# Fitting a helical minibinder to Devosia SigL

A protein surface that mixes arginines and histidines with nonpolar side chains poses a problem of balance. A binder has to cover the oily parts while leaving every polar group either paired or in water. The target here was such a surface on the ECF RNA polymerase sigma factor SigL from Devosia, whose sequence below may represent a single domain. The binder was a three-helix protein of 74 residues.

Target sequence: MRTLMLAALDGDAVAYRALLSELTRYLRPWFVRRLTPAHAAHAEDLVQETLLAVHTKRHTYDRTRPFTAWLHAVAHHKFVDHIRRYAIRPTVPLDDDAPIFAPDKATDSADRHDVEVALALVPGRTADLIRQTRLEGATVAEAAALHNMSETAAKVSIHRGLKSLMQKFAGGGK

Starting binder: HKLTVEETKAELLDLFDEIIEEKDDVDDIMDEMIEVFYLMVKENPSITPEEKEELEDYLIPQMQDVQAEAEANQ

Here is the predicted structure of the unmutated complex.
Amino acid sequence: MRTLMLAALDGDAVAYRALLSELTRYLRPWFVRRLTPAHAAHAEDLVQETLLAVHTKRHTYDRTRPFTAWLHAVAHHKFVDHIRRYAIRPTVPLDDDAPIFAPDKATDSADRHDVEVALALVPGRTADLIRQTRLEGATVAEAAALHNMSETAAKVSIHRGLKSLMQKFAGGGK
Amino acid sequence: HKLTVEETKAELLDLFDEIIEEKDDVDDIMDEMIEVFYLMVKENPSITPEEKEELEDYLIPQMQDVQAEAEANQ
Repeated sequence: MRTLMLAALDGDAVAYRALLSELTRYLRPWFVRRLTPAHAAHAEDLVQETLLAVHTKRHTYDRTRPFTAWLHAVAHHKFVDHIRRYAIRPTVPLDDDAPIFAPDKATDSADRHDVEVALALVPGRTADLIRQTRLEGATVAEAAALHNMSETAAKVSIHRGLKSLMQKFAGGGK
Repeated sequence: HKLTVEETKAELLDLFDEIIEEKDDVDDIMDEMIEVFYLMVKENPSITPEEKEELEDYLIPQMQDVQAEAEANQ
């Protein structure tokens, strides 16, 4: 596959057509292994979407790296994107409907201690963002400024941290 | 305030570094990198379709590097 890819990037149309044929044979079982049996029919659509992405993204390939690493990155991106779209319903946003913490500041030292213990399970900057917005009354914009990051990045970090905590609580005793 | 594409790439890279430090499984790392990309785009509605494509073109090499490092360590 790599030799055909390099030739195709240099303008060899015959190599490009051969590459597409080999990619189809490689990618079909690659997607089938990652799909549940209920979704195995999506493998053909995923192959076609990935072949299009190989075409549109071909100049992102770092020629100094293994082609399989690039191909898996492209295929994995298309797999995640396709699964999210094909879930039929929007995933219920975790940040909208799954409050893990009280919306107000902790009001005494015992409550703060329990929250601080839970936050020890979260990476440092993300734990600080959650503490500042959930316990200390900062807005997301104010907390973001303290860490020299955008409000958007701070929202993403908080979302990841809260999701991680929910997964740890769900796994810890149930 | 609208972020530039370059500022967005810098913030994505910081988030990717956190993901790489937190996780050991390559597929989990790449899944979370894609999820973070999706959330950054969703939470910044001023991103144009052209800017989204540029960010995707940036994402792919980052994921390629993660995959290649995992293969080299095998």

Every structure and binding effect described here was computed, not measured. Each variant carried one mutation and was compared with the template, meaning the best design up to that point.

## 1. Aspartate 31 to serine

After aspartate 31 was changed to serine, the binder was predicted to bind more tightly. In the binder's second helix, Asp31 had lain against the target's His76 and hydrogen-bonded to it, whereas Ser31 only grazed that ring. Nearby, binder Met30 gained contact with target Ala73, and binder Phe37 with target His77. Binder Glu43 switched its salt bridge from the target's Lys155 to Arg84, while binder Glu11 lost its packing against target Ala153.

A carboxylate is costly to strip of water, so a small neutral side chain may have let the helix settle more comfortably. This variant became the template.

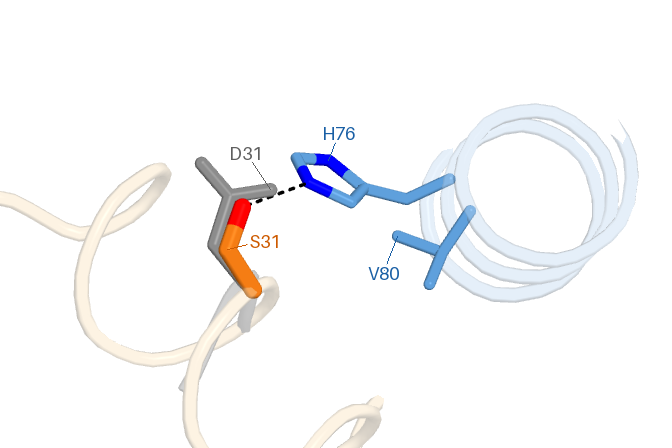
Aspartate 31 to serine near target His76 and Val80, with the old side chain in gray, the new one in orange and target residues in blue. These views use one predicted model apiece and draw its polar contacts as dashes; the discussion ignores those that don't recur across predictions.

## 2. Leucine 39 to aspartate

Changing leucine 39 to aspartate was predicted to disfavor complex formation strongly. Leu39, farther along the second helix, had rested against the target's Leu94, Val156 and His159. With aspartate there, the binder could not be placed reliably, so no new contacts could be read. The likely cause was the exchange of a hydrophobic side chain for a short, charged one on a largely nonpolar patch. The template kept Leu39.

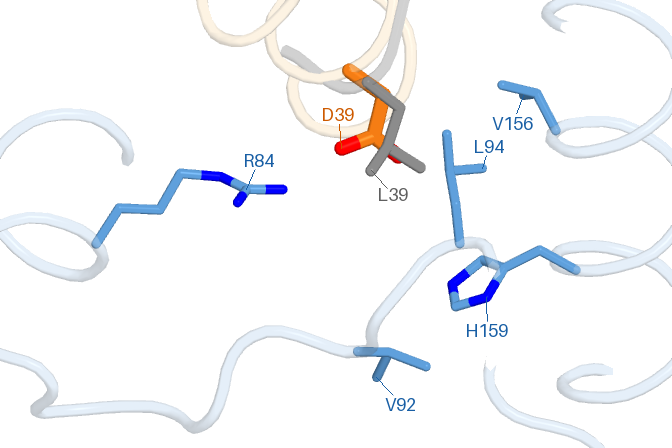
Leucine 39 to aspartate, overlaid on the template's pose, with target Arg84, Val92, Leu94, Val156 and His159.

## 3. Glutamate 11 to lysine

For predicted binding to the target, glutamate 11 to lysine was highly detrimental. From the first helix, Glu11 had hydrogen-bonded to the side chain and backbone of the target's loop residue Ser150. Lys11 found no lasting partner. The binder also lost the contact of its Leu3 with Ser150, the salt bridge from its Glu18 to target Arg125, and the packing of its Glu32 on target Arg160.

Lysine cannot accept hydrogen bonds as a carboxylate does, and it brought positive charge toward an already basic region. Together these probably loosened this end of the interface. The mutation was dropped.

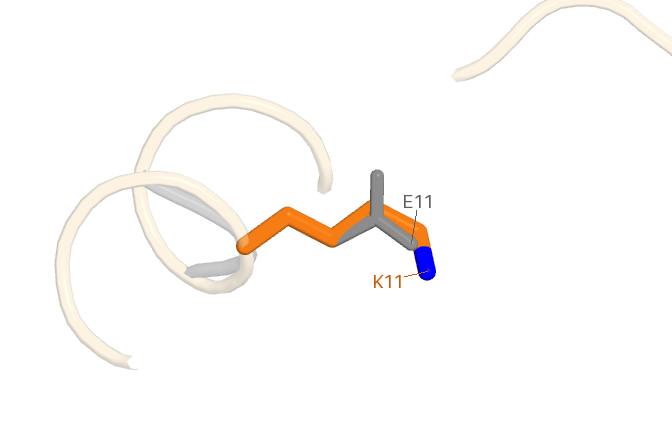
Glutamate 11 to lysine, with the template overlaid on the variant's pose.

## 4. Alanine 68 to valine

With alanine 68 changed to valine, predicted binding held steady. Ala68, late in the third helix, had only brushed the target's Pro66 and Ala69. The larger valine packed against the target's loop residues Arg65 and Pro66, but binder Phe37 lost contact with target His77. Extra nonpolar surface at this edge of the site seemed to be worth little, and Ala68 stayed.

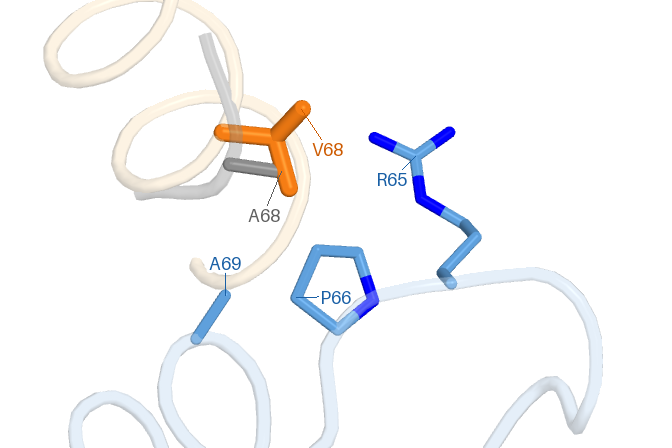
Alanine 68 to valine beside target Arg65, Pro66 and Ala69.

## 5. Leucine 15 to phenylalanine

The variant with leucine 15 changed to phenylalanine retained about the template's predicted affinity. Leu15, in the first helix, had touched the target's Val156. The aromatic ring kept that contact and reached Ala153 and Ser157 as well, while binder Glu32 stopped packing on target Arg160. The position evidently had room for a larger hydrophobic group, but the broader coverage brought no clear gain. Leu15 was retained.

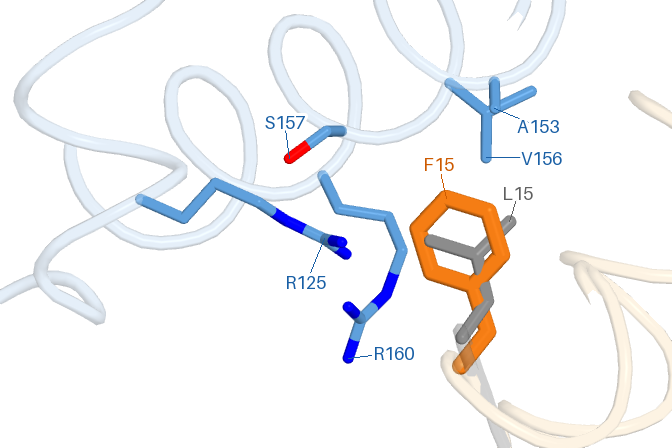
Leucine 15 to phenylalanine among target Arg125, Ala153, Val156, Ser157 and Arg160.

## 6. Glutamine 64 to asparagine

Glutamine 64 to asparagine appeared detrimental to binding in the prediction. Gln64, in the third helix, had lain against the target's Arg65, Ala69 and Trp70. Asparagine, one methylene shorter, no longer reached Arg65, though it still touched Ala69 and Trp70 and added a hydrogen bond to the Trp70 backbone.

That bond was not enough. One reading is that the shorter side chain held its polar amide close to a nonpolar surface, with less freedom to orient it. The template was unchanged.

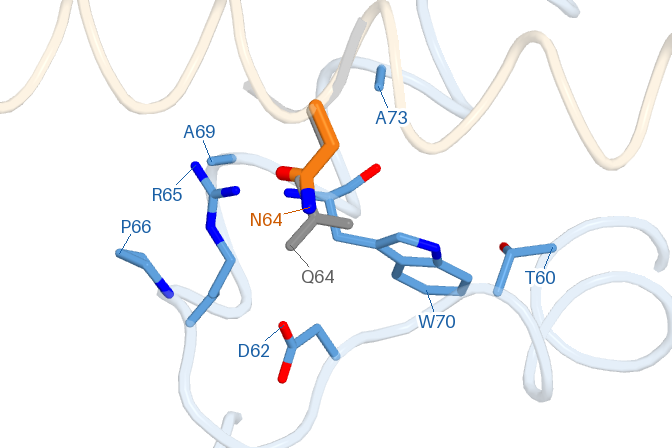
Glutamine 64 to asparagine with target Thr60, Asp62, Arg65, Pro66, Ala69, Trp70 and Ala73.

## 7. Aspartate 65 to alanine

After aspartate 65 was changed to alanine, the binder was expected to bind more tightly. The third helix gave up the salt bridge between Asp65 and the target's Arg65, and Ala65 simply packed against that arginine. Binder Ile60 gained contact with target Trp70. Binder Gln64 now touched target Tyr61 and hydrogen-bonded to the backbone of target Asp62.

An exposed salt bridge often contributes little, because water serves both partners well. In the starting model, Asp65 had also sat close to the like charge of target Asp62. Relief of that repulsion, along with alanine's preference for helices, may explain the gain. Ala65 joined Ser31 in the template.

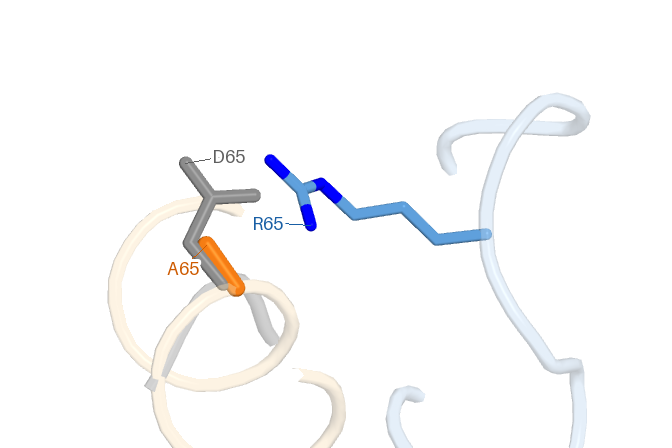
Aspartate 65 to alanine next to target Arg65.

## 8. Isoleucine 19 to tryptophan

Isoleucine 19 to tryptophan was computed to disfavor complex formation by a wide margin. Ile19, in the first helix, had packed against the target's Arg160, and the variant gave no trustworthy model of the complex. Tryptophan can stack well on arginine, but only if there is space. Here its bulk may have crowded Arg160 or disturbed the binder's own helix packing. Ile19 remained.

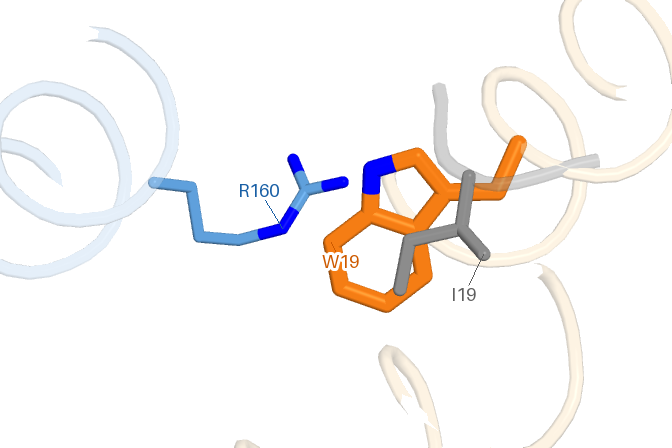
Isoleucine 19 to tryptophan, overlaid on the template's pose, with target Arg160.

## 9. Methionine 40 to glutamine

Methionine 40 to glutamine was severely detrimental to predicted binding. From the second helix, Met40 had covered the target's Thr152, Ala153 and Val156. With glutamine, the binder's position on the target became uncertain. The two side chains are similar in length, which points to polarity as the cause: an amide would find little to pair with on a patch made mostly of methyl groups. The template kept Met40.

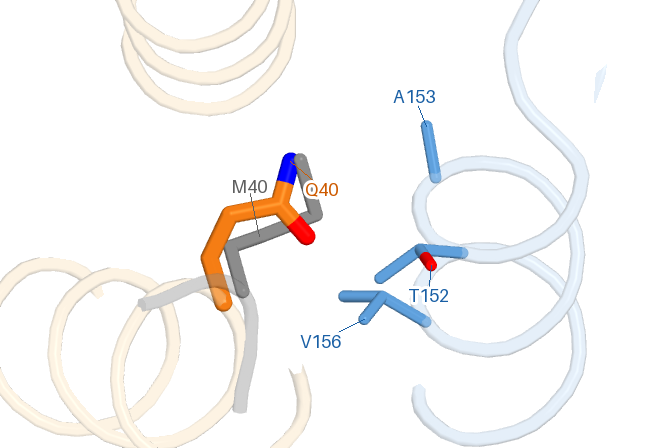
Methionine 40 to glutamine, overlaid on the template's pose, with target Thr152, Ala153 and Val156.

## 10. Glutamine 64 to alanine

With glutamine 64 changed to alanine, predicted binding improved. In this template, Gln64 had touched the target's Tyr61, Asp62, Arg65, Ala69 and Trp70 and hydrogen-bonded to the backbone at Asp62 and Pro66. Ala64 kept only the Trp70 contact, and binder Ile60 lost contact with target Thr60.

The contacts alone did not explain the gain. Nor did shortening, since asparagine had fared worse than glutamine on an earlier template. Plausibly either amide carried a cost when buried here, which glutamine's reach partly offset and a helix-favoring methyl group avoided. Ala64 was carried forward with Ser31 and Ala65.

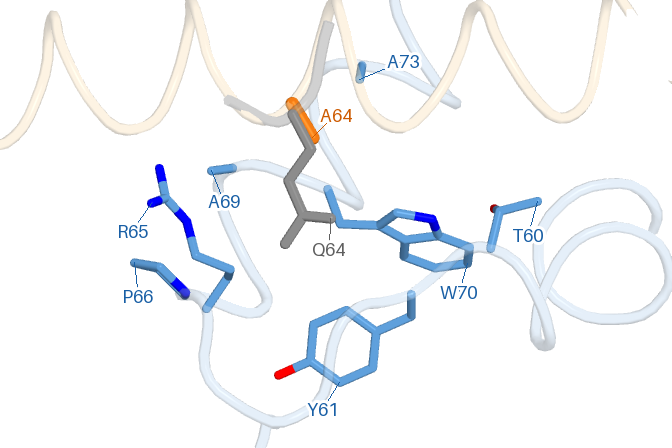
Glutamine 64 to alanine with target Thr60, Tyr61, Arg65, Pro66, Ala69, Trp70 and Ala73.

## 11. Methionine 30 to tyrosine

Changing methionine 30 to tyrosine left predicted affinity far below that of the template. Met30, in the second helix, had packed on the target's Ala73 and His76. Tyrosine kept these contacts, added His72 and hydrogen-bonded to the backbone of Ala69.

Other contacts shifted, however. Binder Glu43 traded target Arg84 for Lys155, binder Glu56 stopped packing on target Lys57, and binder Asp57 lost its hydrogen bond to target His59. Binder Leu39 and Ile60 picked up target His159 and Val74, respectively. The rigid ring may have fitted only by nudging the binder out of a better position. The mutation was not kept.

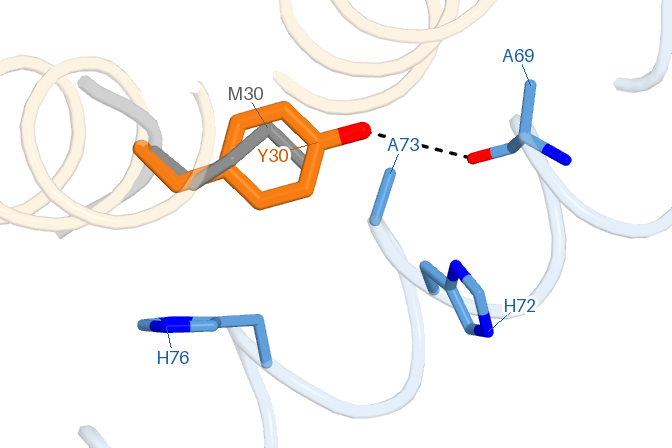
Methionine 30 to tyrosine beside target Ala69, His72, Ala73 and His76.

## 12. Glutamate 43 to aspartate

Glutamate 43 to aspartate appeared inconsequential for predicted binding. Both acids formed a salt bridge from the end of the second helix to the target's Arg84. The long, flexible arginine could presumably make up for the missing methylene. The template kept Glu43.

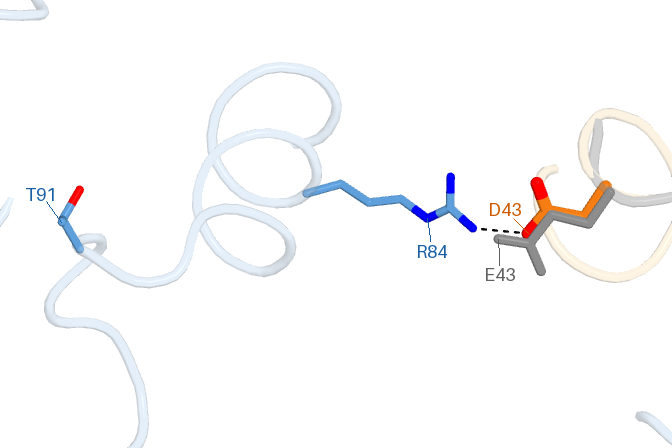
Glutamate 43 to aspartate near target Arg84 and Thr91.

## 13. Glutamate 11 to histidine

After glutamate 11 was changed to histidine, the binder was predicted to bind more loosely. His11 gave up glutamate's hydrogen bonding and packing at target Ser150 and lay against Met149 and Ala153 instead. Binder Leu15 gained contact with target Ser157.

The new packing apparently did not replace the polar anchor. Histidine and lysine both lost the link to Ser150, and the smaller penalty for histidine was consistent with its being mostly uncharged. Glu11 stayed.

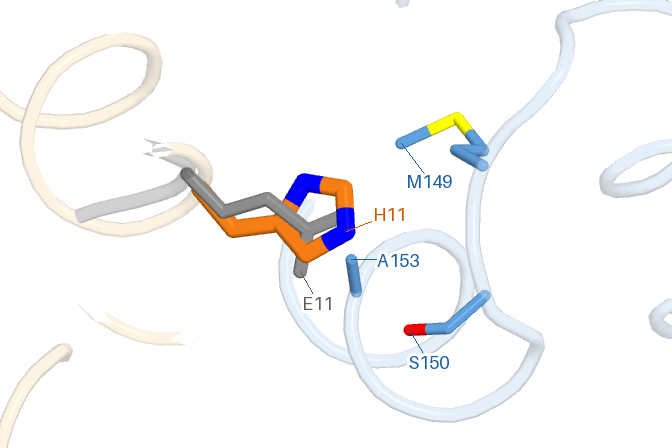
Glutamate 11 to histidine with target Met149, Ser150 and Ala153.

## 14. Isoleucine 34 to leucine

Isoleucine 34 to leucine likely left complex formation unaffected, according to the prediction. In the middle of the second helix, either isomer packed against the target's His76, His77 and Val80, and binder Leu39 added a contact with target His159. Given the same size and nonpolar character, the branching pattern seemed to matter little. Ile34 was retained.

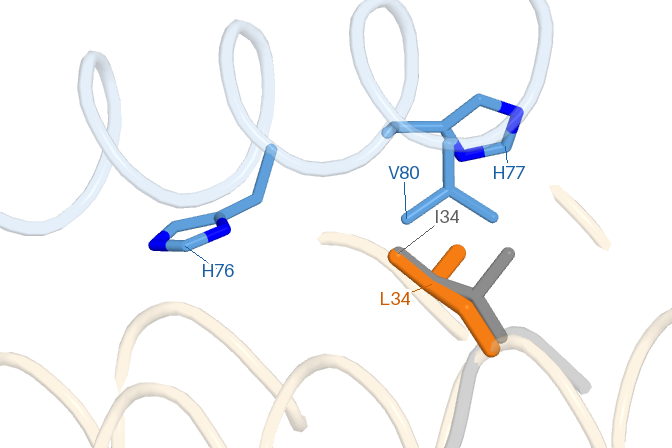
Isoleucine 34 to leucine against target His76, His77 and Val80.

## 15. Methionine 30 to histidine

For modelled binding to the target, methionine 30 to histidine was detrimental. His30 packed on the target's His76 and hydrogen-bonded to it, but lost methionine's contact with Ala73. Binder Leu39 gained target His159, while binder Ala68 lost target Pro66.

As with tyrosine, though less severely, a ring with a new hydrogen bond fell short of methionine. A flexible, nonpolar chain probably matched the surface between Ala73 and His76 better. Met30 remained.

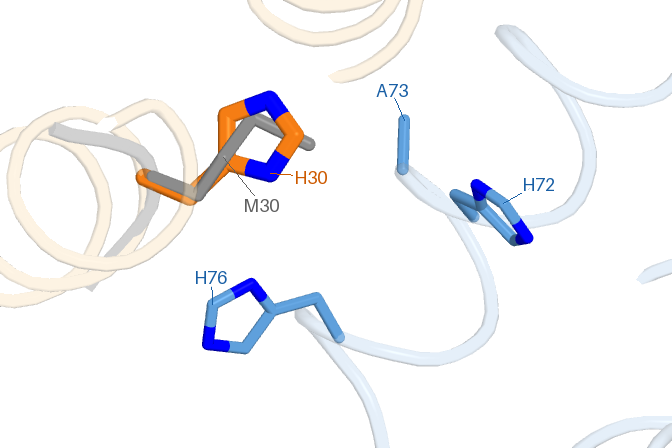
Methionine 30 to histidine beside target His72, Ala73 and His76.

## The final design

The best design came from variant 10 and combined aspartate 31 to serine, glutamine 64 to alanine and aspartate 65 to alanine. Its predicted binding was far better than that of the starting binder, and its interface was modelled with confidence. In this model, Ser31 hydrogen-bonded to the target's His76.

Final binder: HKLTVEETKAELLDLFDEIIEEKDDVDDIMSEMIEVFYLMVKENPSITPEEKEELEDYLIPQMAAVQAEAEANQ

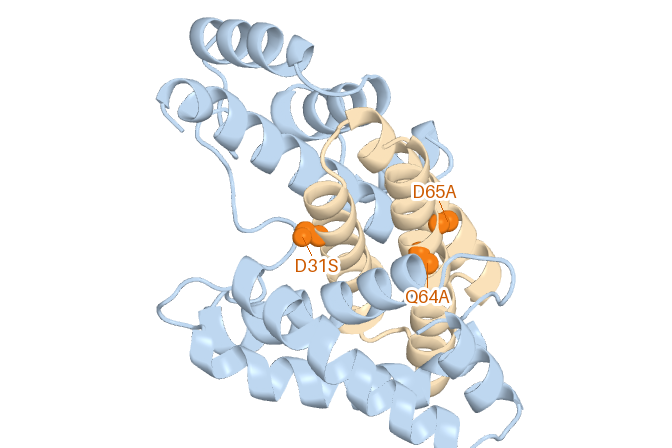
The final complex, with the target in pale blue, the binder in pale orange and side chains that differ from the start as orange spheres.

## What this target wants from a binder

The predictions favored nonpolar side chains at binder positions 39 and 40, with leucine and methionine covering the patch around target Val156. They also favored flexible methionine at 30 against target Ala73 and His76, isoleucine over tryptophan at 19 beside target Arg160, and glutamate at 11 to hydrogen-bond with target Ser150. Small neutral residues did best at 31, 64 and 65: serine facing target His76, and alanines facing target Trp70 and Arg65.

There was latitude for leucine or phenylalanine at binder position 15, isoleucine or leucine at 34, either acid at 43, and alanine or valine at 68. The binder's Glu18, Glu22, Asp27, Glu32, Glu53, Glu56 and Asp57 paired with the target's Arg34, Lys57, Arg125 and Arg160, but their individual worth was not tested.

The predictions argued against charge or an amide on the Val156 patch, positive charge at binder position 11, a bulky ring at 19, polar rings at 30 and asparagine at 64. An added hydrogen bond or wider contact was not in itself a sign of progress, and every predicted gain came from replacing a larger polar side chain with a small, uncharged one.